# Designing a minibinder for a stress-response A/B barrel protein

The target was the stress-response A/B barrel domain-containing protein from Microbotryomycetes.

Target sequence: MSTITHFVAFRYKATTSDAEQHLVGSSFLALQDQCEHPQRGGKYLTVTGGRNNSPEGFAKGFEHAWVVTFASEEDRAYYLDHDPAHLKFKELAGQHIEDLFVFDFEQGVF

Starting binder: MDREEIRRILEELIPEAYGSNNPYVDDFADFLIDEFEKKASPDETPEELAQEILDFLKENDDFVRLLLGQ

This is the structural model for those sequences.
């Protein structure tokens, strides 16, 4: 069974303060504990992420990034379309972001 | 400025945020104290700084509630 990796990066609006950016970043990490699957019960994803600290200068203005891991396409679909914690996060975070980058993959599938 | 006094005041005003065992809340709470301390004037009291942090949390109530799991 192949896991699905969901990569997300945000570039924030110029008007978004450092405190607001931190609130967004921490709230994304908290989805790991707040997102629960209604049929299987319990937690169904992991989140890791943080502020860009790459010295190479290739982040293209994106300031935070996260990796979300799902066990299945069904879990990803529930997260994207139905999970109430994720949907509320999207609504609130959307007020602060200028641009986003999303890229999903399965390990080793090219 | 006395960081522990600021935290004590905030714990009394908003115990859900500053008295929580939620690790995401603890990290955010510590960040807020540091960030607002950097911007504080030399004459600002701990009570004044705590009020500014409270104002920020009120302005972002929906998001803070999400972080708290409420």
């Amino acid at each position: 069974m192949s896991t699905i990796t969901h990569f997300v990066a945000f570039r924030y609006k110029a008007t978004t303060s450092d405190a607001e950016q931190h609130l967004v970043g921490s709230s994304f990490l908290a989805l790991q504990d707040q997102c629960e699957h209604p049929q299987r019960g319990g937690k169904y994803l992991t989140v890791t992420g943080g502020r860009n600290n790459s010295p190479e200068g290739f982040a293209k203005g994106f300031e935070h990034a996260w990796v979300v891991t799902f066990a299945s396409e069904e879990d990803r679909a529930y997260y994207l379309d139905h999970d109430p914690a994720h949907l509320k996060f999207k609504e609130l975070a959307g007020q602060h972001i200028e641009d986003l980058f999303v890229f999903d993959f399965e390990q080793g599938v090219f | 400025m006395d960081r522990e006094e600021i935290r004590r005041i905030l714990e009394e005003l908003i115990p859900e945020a500053y008295g929580s065992n939620n690790p995401y809340v603890d990290d955010f709470a510590d960040f807020l104290i540091d960030e607002f301390e950097k911007k504080a004037s030399p004459d600002e009291t701990p009570e004044e700084l705590a009020q500014e942090i409270l104002d920020f949390l009120k302005e972002n109530d929906d998001f803070v509630r999400l972080l708290l799991g409420q």

All structures and binding effects here were computed rather than measured, so they may be mistaken.

## Round 1: F56W and V64I

Predicted affinity fell, so the starting design stayed. On binder helix 3, Trp56 kept phenylalanine's contacts with target Ala19 and Glu20 and added Leu23, which Ile64 touched just as valine had. Binder Phe63 lost target His96. Extra bulk may have disturbed the fit, though neither change was isolated.

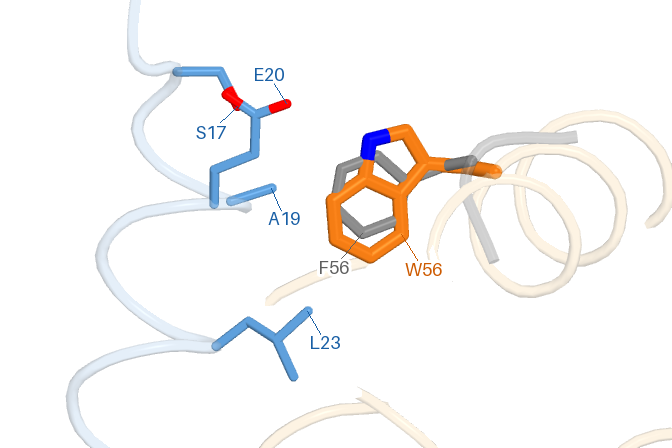
F56W near target Ala19, Glu20 and Leu23, with the old side chain gray, the new one orange and target residues blue. Only one of the repeated predictions is pictured each time, with dashes for its possible hydrogen bonds; some don't hold up in repeat predictions, and the text doesn't count them.

## Round 2: E35D and N60L

The predicted effect was strongly negative, and both changes were dropped. Asp35 on binder helix 2 remained near the like charge of target Asp18, while Leu60 on helix 3 rested against target Leu23 as asparagine had. These contacts did not explain the loss.

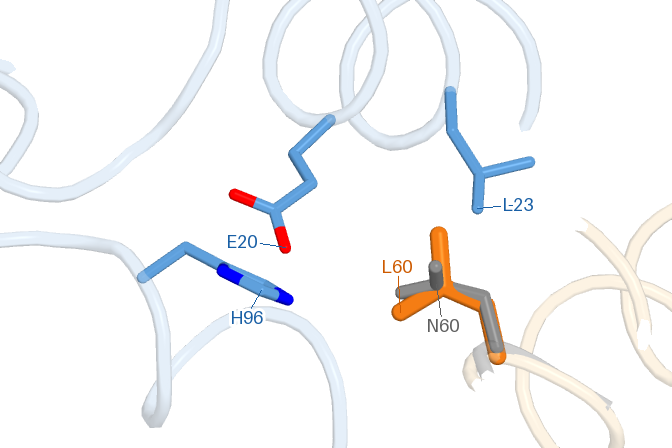
N60L beside target Glu20, Leu23 and His96.

## Round 3: N60H, D62E and F63M

Together these changes were expected to help, giving a new best design so far. His60 kept target Leu23 and added packing and a hydrogen bond with Glu20. The longer Glu62 reached target Lys88 for a salt bridge. Met63 retained most of phenylalanine's largely hydrophobic site, losing target Phe89 and His96. The new polar pairings plausibly contributed, but no single change could be credited.

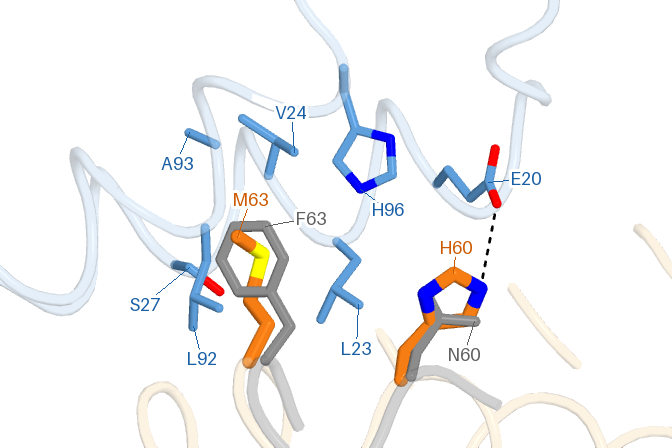
F63M and N60H among target Glu20, Leu23, Val24 and Leu92.

## Round 4: V64A

This change was expected to hurt and was discarded. Val64 had nestled against target Leu23, whereas alanine scarcely reached it, probably sacrificing useful hydrophobic contact. Binder Tyr24 also lost its hold on target Asp33.

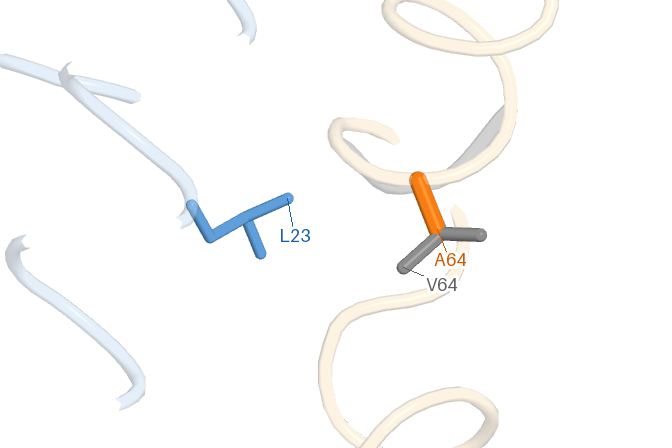
V64A next to target Leu23.

## Round 5: F31Q

Predicted affinity fell, so Phe31 stayed. From binder helix 2, its ring had covered target Asp18, Ala19 and His22, while glutamine met only His22. A broad nonpolar face seemed better suited to this stretch of target helix.

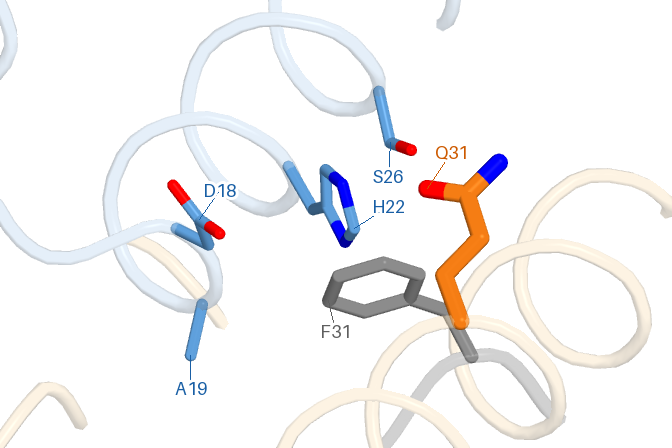
F31Q facing target Asp18, Ala19 and His22.

## Round 6: Y24K and E62D

The predicted effect was neutral, and neither change was kept. On binder helix 2, Tyr24 had lain against target Leu29, Ala30 and Asp33, hydrogen bonding to Gln32 and Asp33. Lysine kept Leu29 and formed a salt bridge with Asp33, perhaps compensating for the missing ring. Asp62 preserved the salt bridge to target Lys88.

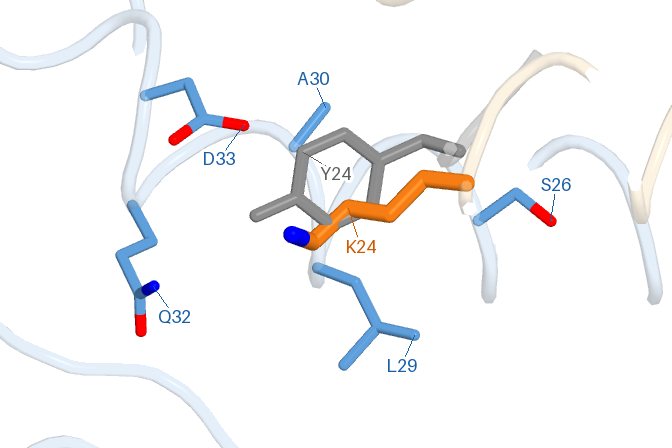
Y24K near target Leu29, Ala30, Gln32 and Asp33.

## Round 7: E35D

Predicted affinity rose, and the change was carried forward. Asp35 still sat near target Asp18, so any relief of repulsion was uncertain. Elsewhere, binder Asp27 gained a hydrogen bond to target His22, and binder Met63 reached target Phe89. This cast suspicion on N60L in round 2, although the surrounding sequence had differed.

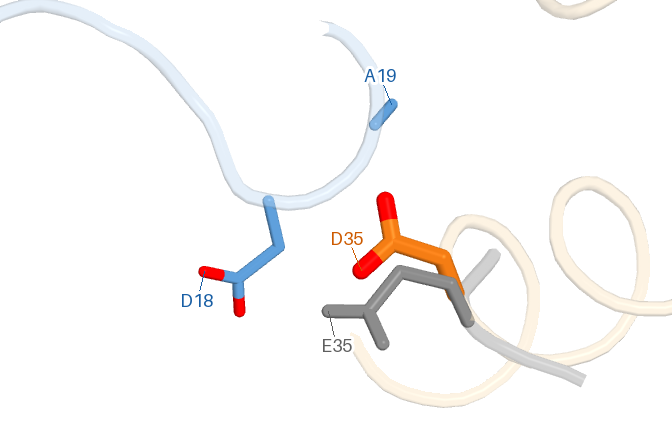
E35D beside target Asp18 and Ala19.

## Round 8: L13K and V25M

This pair had a positive predicted effect and joined the best design so far. Neither position, on binder helices 1 and 2 respectively, touched the target consistently before or after. Binder Tyr24 and Leu67 gained packing against target Asp33 and Ser27, respectively, while binder Met63 lost target Phe89. Any benefit was presumably indirect.

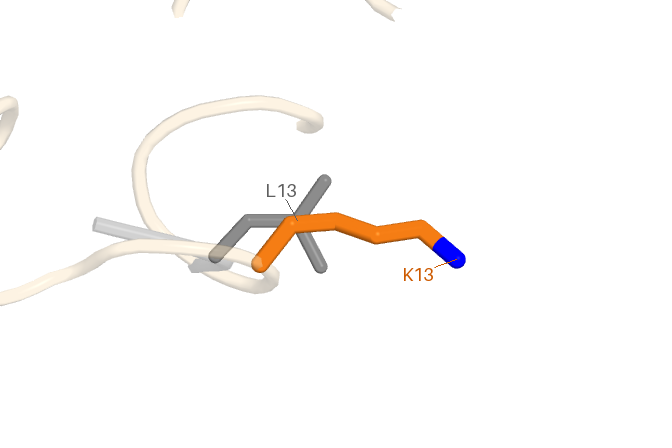
L13K, with no target residue close enough to draw.

## Round 9: F28K and E62V

Predicted affinity fell sharply, and the pair was rejected. Lys28, on binder helix 2, still touched target His22 and Leu23 and added a hydrogen bond to the Ala19 backbone. However, it put a charge beside a hydrophobic side chain. Val62 kept target Leu92 but lost the Lys88 salt bridge. Either change could have been costly.

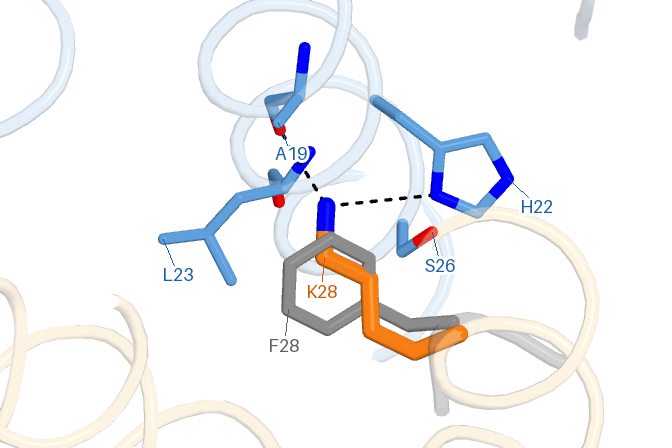
F28K against target Ala19, His22 and Leu23.

## Round 10: P15L and D27E

The combination was expected to help and was adopted. Asp27 on binder helix 2 had hydrogen bonded to target His22. With an extra methylene, Glu27 kept that bond, leaned against His22 and also bonded to target Ser26. Position 15 made no lasting target contact either way, though replacing proline might have steadied binder helix 1.

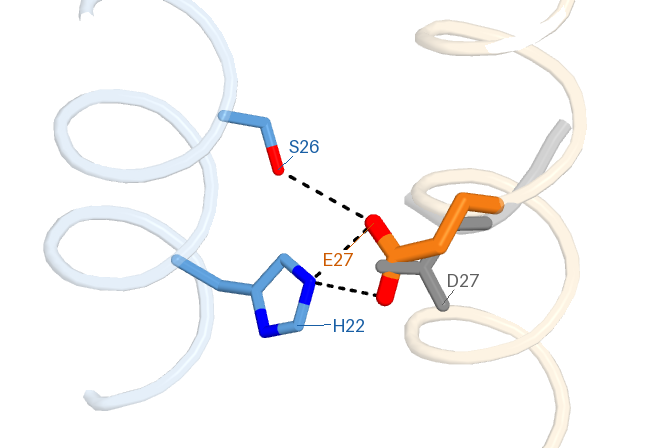
D27E with target His22 and Ser26.

## Round 11: F28H

Predicted affinity was essentially unchanged, so Phe28 remained. Histidine preserved the ring packing against target His22 and Leu23 and hydrogen bonded to His22, but binder Glu27 lost its own contacts with that residue. One interaction appeared to have been traded for another.

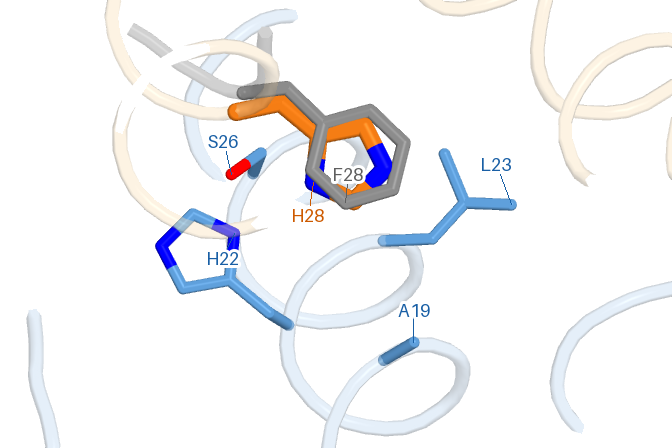
F28H beside target His22 and Leu23.

## Round 12: H60R and M63Y

The predicted effect was negative, leaving the best design so far in place. Arg60 replaced histidine's hydrogen bond to target Glu20 with a salt bridge. Tyr63 hydrogen bonded to the backbone of target Ala93 but lost methionine's packing against Phe89 and Ala93. Binder Val64 and Leu67 also lost packing, so the polar gains may not have covered the cost of a poorer fit.

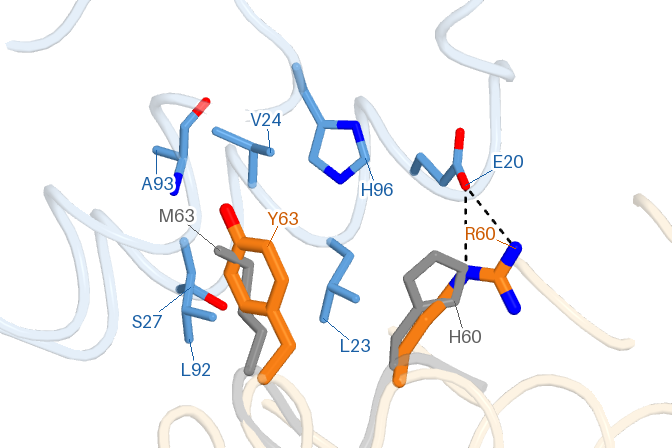
M63Y and H60R among target Glu20, Leu23, Leu92 and Ala93.

## Round 13: M63F

Restoring phenylalanine was expected neither to help nor to hurt, and Met63 stayed. Both side chains contacted target Leu23, Val24, Ser27, Phe89, Leu92 and Ala93. The site apparently accepted either large nonpolar residue, suggesting that round 3 owed more to its other changes.

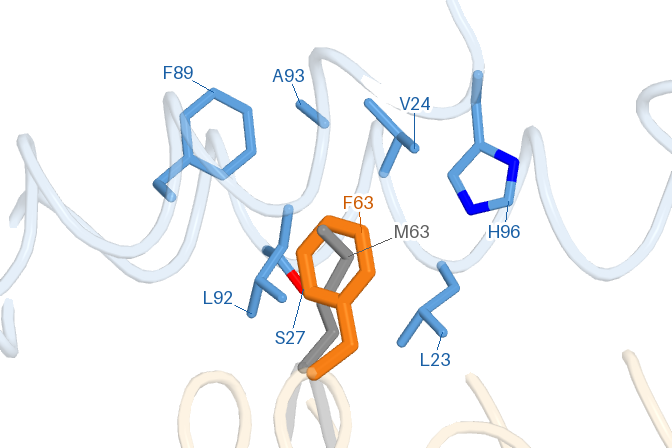
M63F surrounded by target Leu23, Val24, Phe89, Leu92 and Ala93.

## Round 14: Y24A, E27L and V64I

These changes were expected to hurt, and none was retained. Ala24 gave up tyrosine's packing and hydrogen bonds around target Asp33, while Leu27 could not replace glutamate's bonds to target His22 and Ser26. Ile64 still touched target Leu23. The losses along binder helix 2 offered the likeliest explanation.

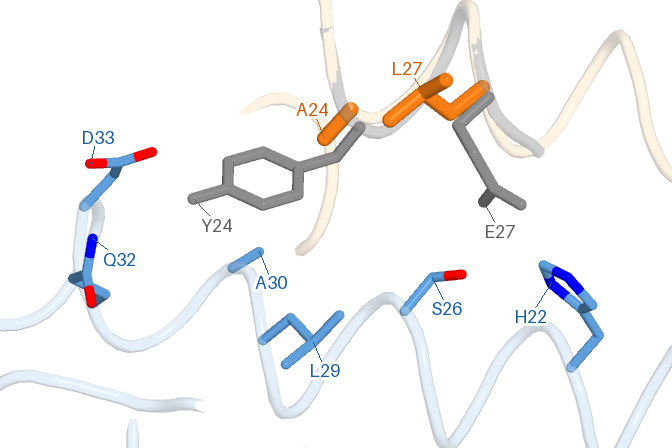
Y24A and E27L near target His22, Ser26, Leu29 and Asp33.

## Round 15: F31L, M63S and V64R

Predicted affinity fell steeply, and the variant was set aside. It could not be placed reliably on the target, so its contacts were unknown. Shrinking Phe31, replacing Met63 with a small polar residue and adding charge where Val64 had met target Leu23 probably eroded the hydrophobic interface.

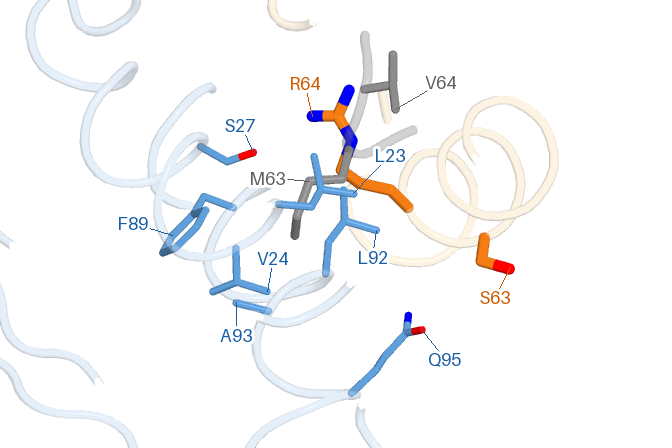
M63S and V64R laid onto the earlier design's pose, near target Leu23, Val24, Phe89 and Leu92.

## Round 16: N22R and L66A

The pair had a negative predicted effect and was not kept. Leu66 on binder helix 3 had covered target Ala85, Lys88 and Phe89, whereas alanine only grazed Gln34. In a binder loop, Arg22 lost asparagine's faint contact with target Gln34. Losing the leucine seemed the greater cost, although binder Glu27 and Leu67 also lost hydrogen bonds.

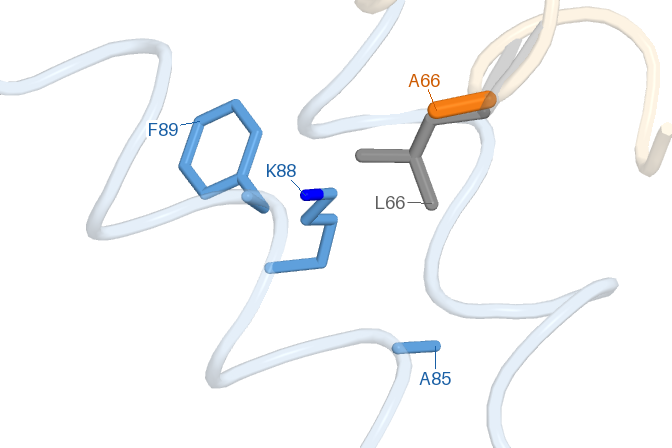
L66A opposite target Ala85, Lys88 and Phe89.

## The resulting design

The best design overall carried L13K, P15L, V25M, D27E, E35D, N60H, D62E and F63M. Its predicted affinity was far above that of the starting binder, and its interface was modelled with confidence.

Final binder: MDREEIRRILEEKILEAYGSNNPYMDEFADFLIDDFEKKASPDETPEELAQEILDFLKEHDEMVRLLLGQ

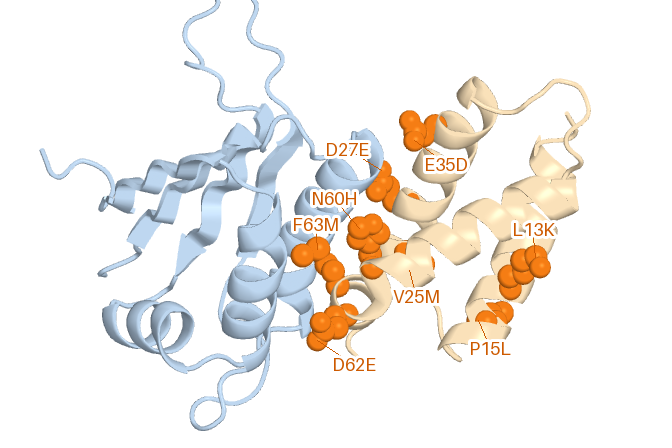
The final complex, with the target pale blue, the binder pale orange and side chains that differ from the start as orange spheres.

## What this target wanted from a binder

The predictions favored a hydrophobic face on binder helices 2 and 3. Binder Phe28, Phe31, Phe56 and Val64 covered the target helix around Ala19, His22 and Leu23, while binder Met63 and Leu66 reached the patch around target Phe89. Histidine served about equally well at binder position 28, as did phenylalanine at 63.

Around that face, the favored designs paired binder Tyr24 with target Gln32 and Asp33, Glu27 with target His22 and Ser26, His60 with target Glu20, and an acidic residue at 62 with target Lys88. Aspartate was preferred to glutamate at binder position 35, for unclear reasons.

The predictions argued most directly against shrinking Val64 or replacing Phe31 with glutamine. With less certainty, because the changes came in groups, they also disfavored positive charge at binder positions 28 and 64, leucine at 60, and small side chains at 24, 63 and 66.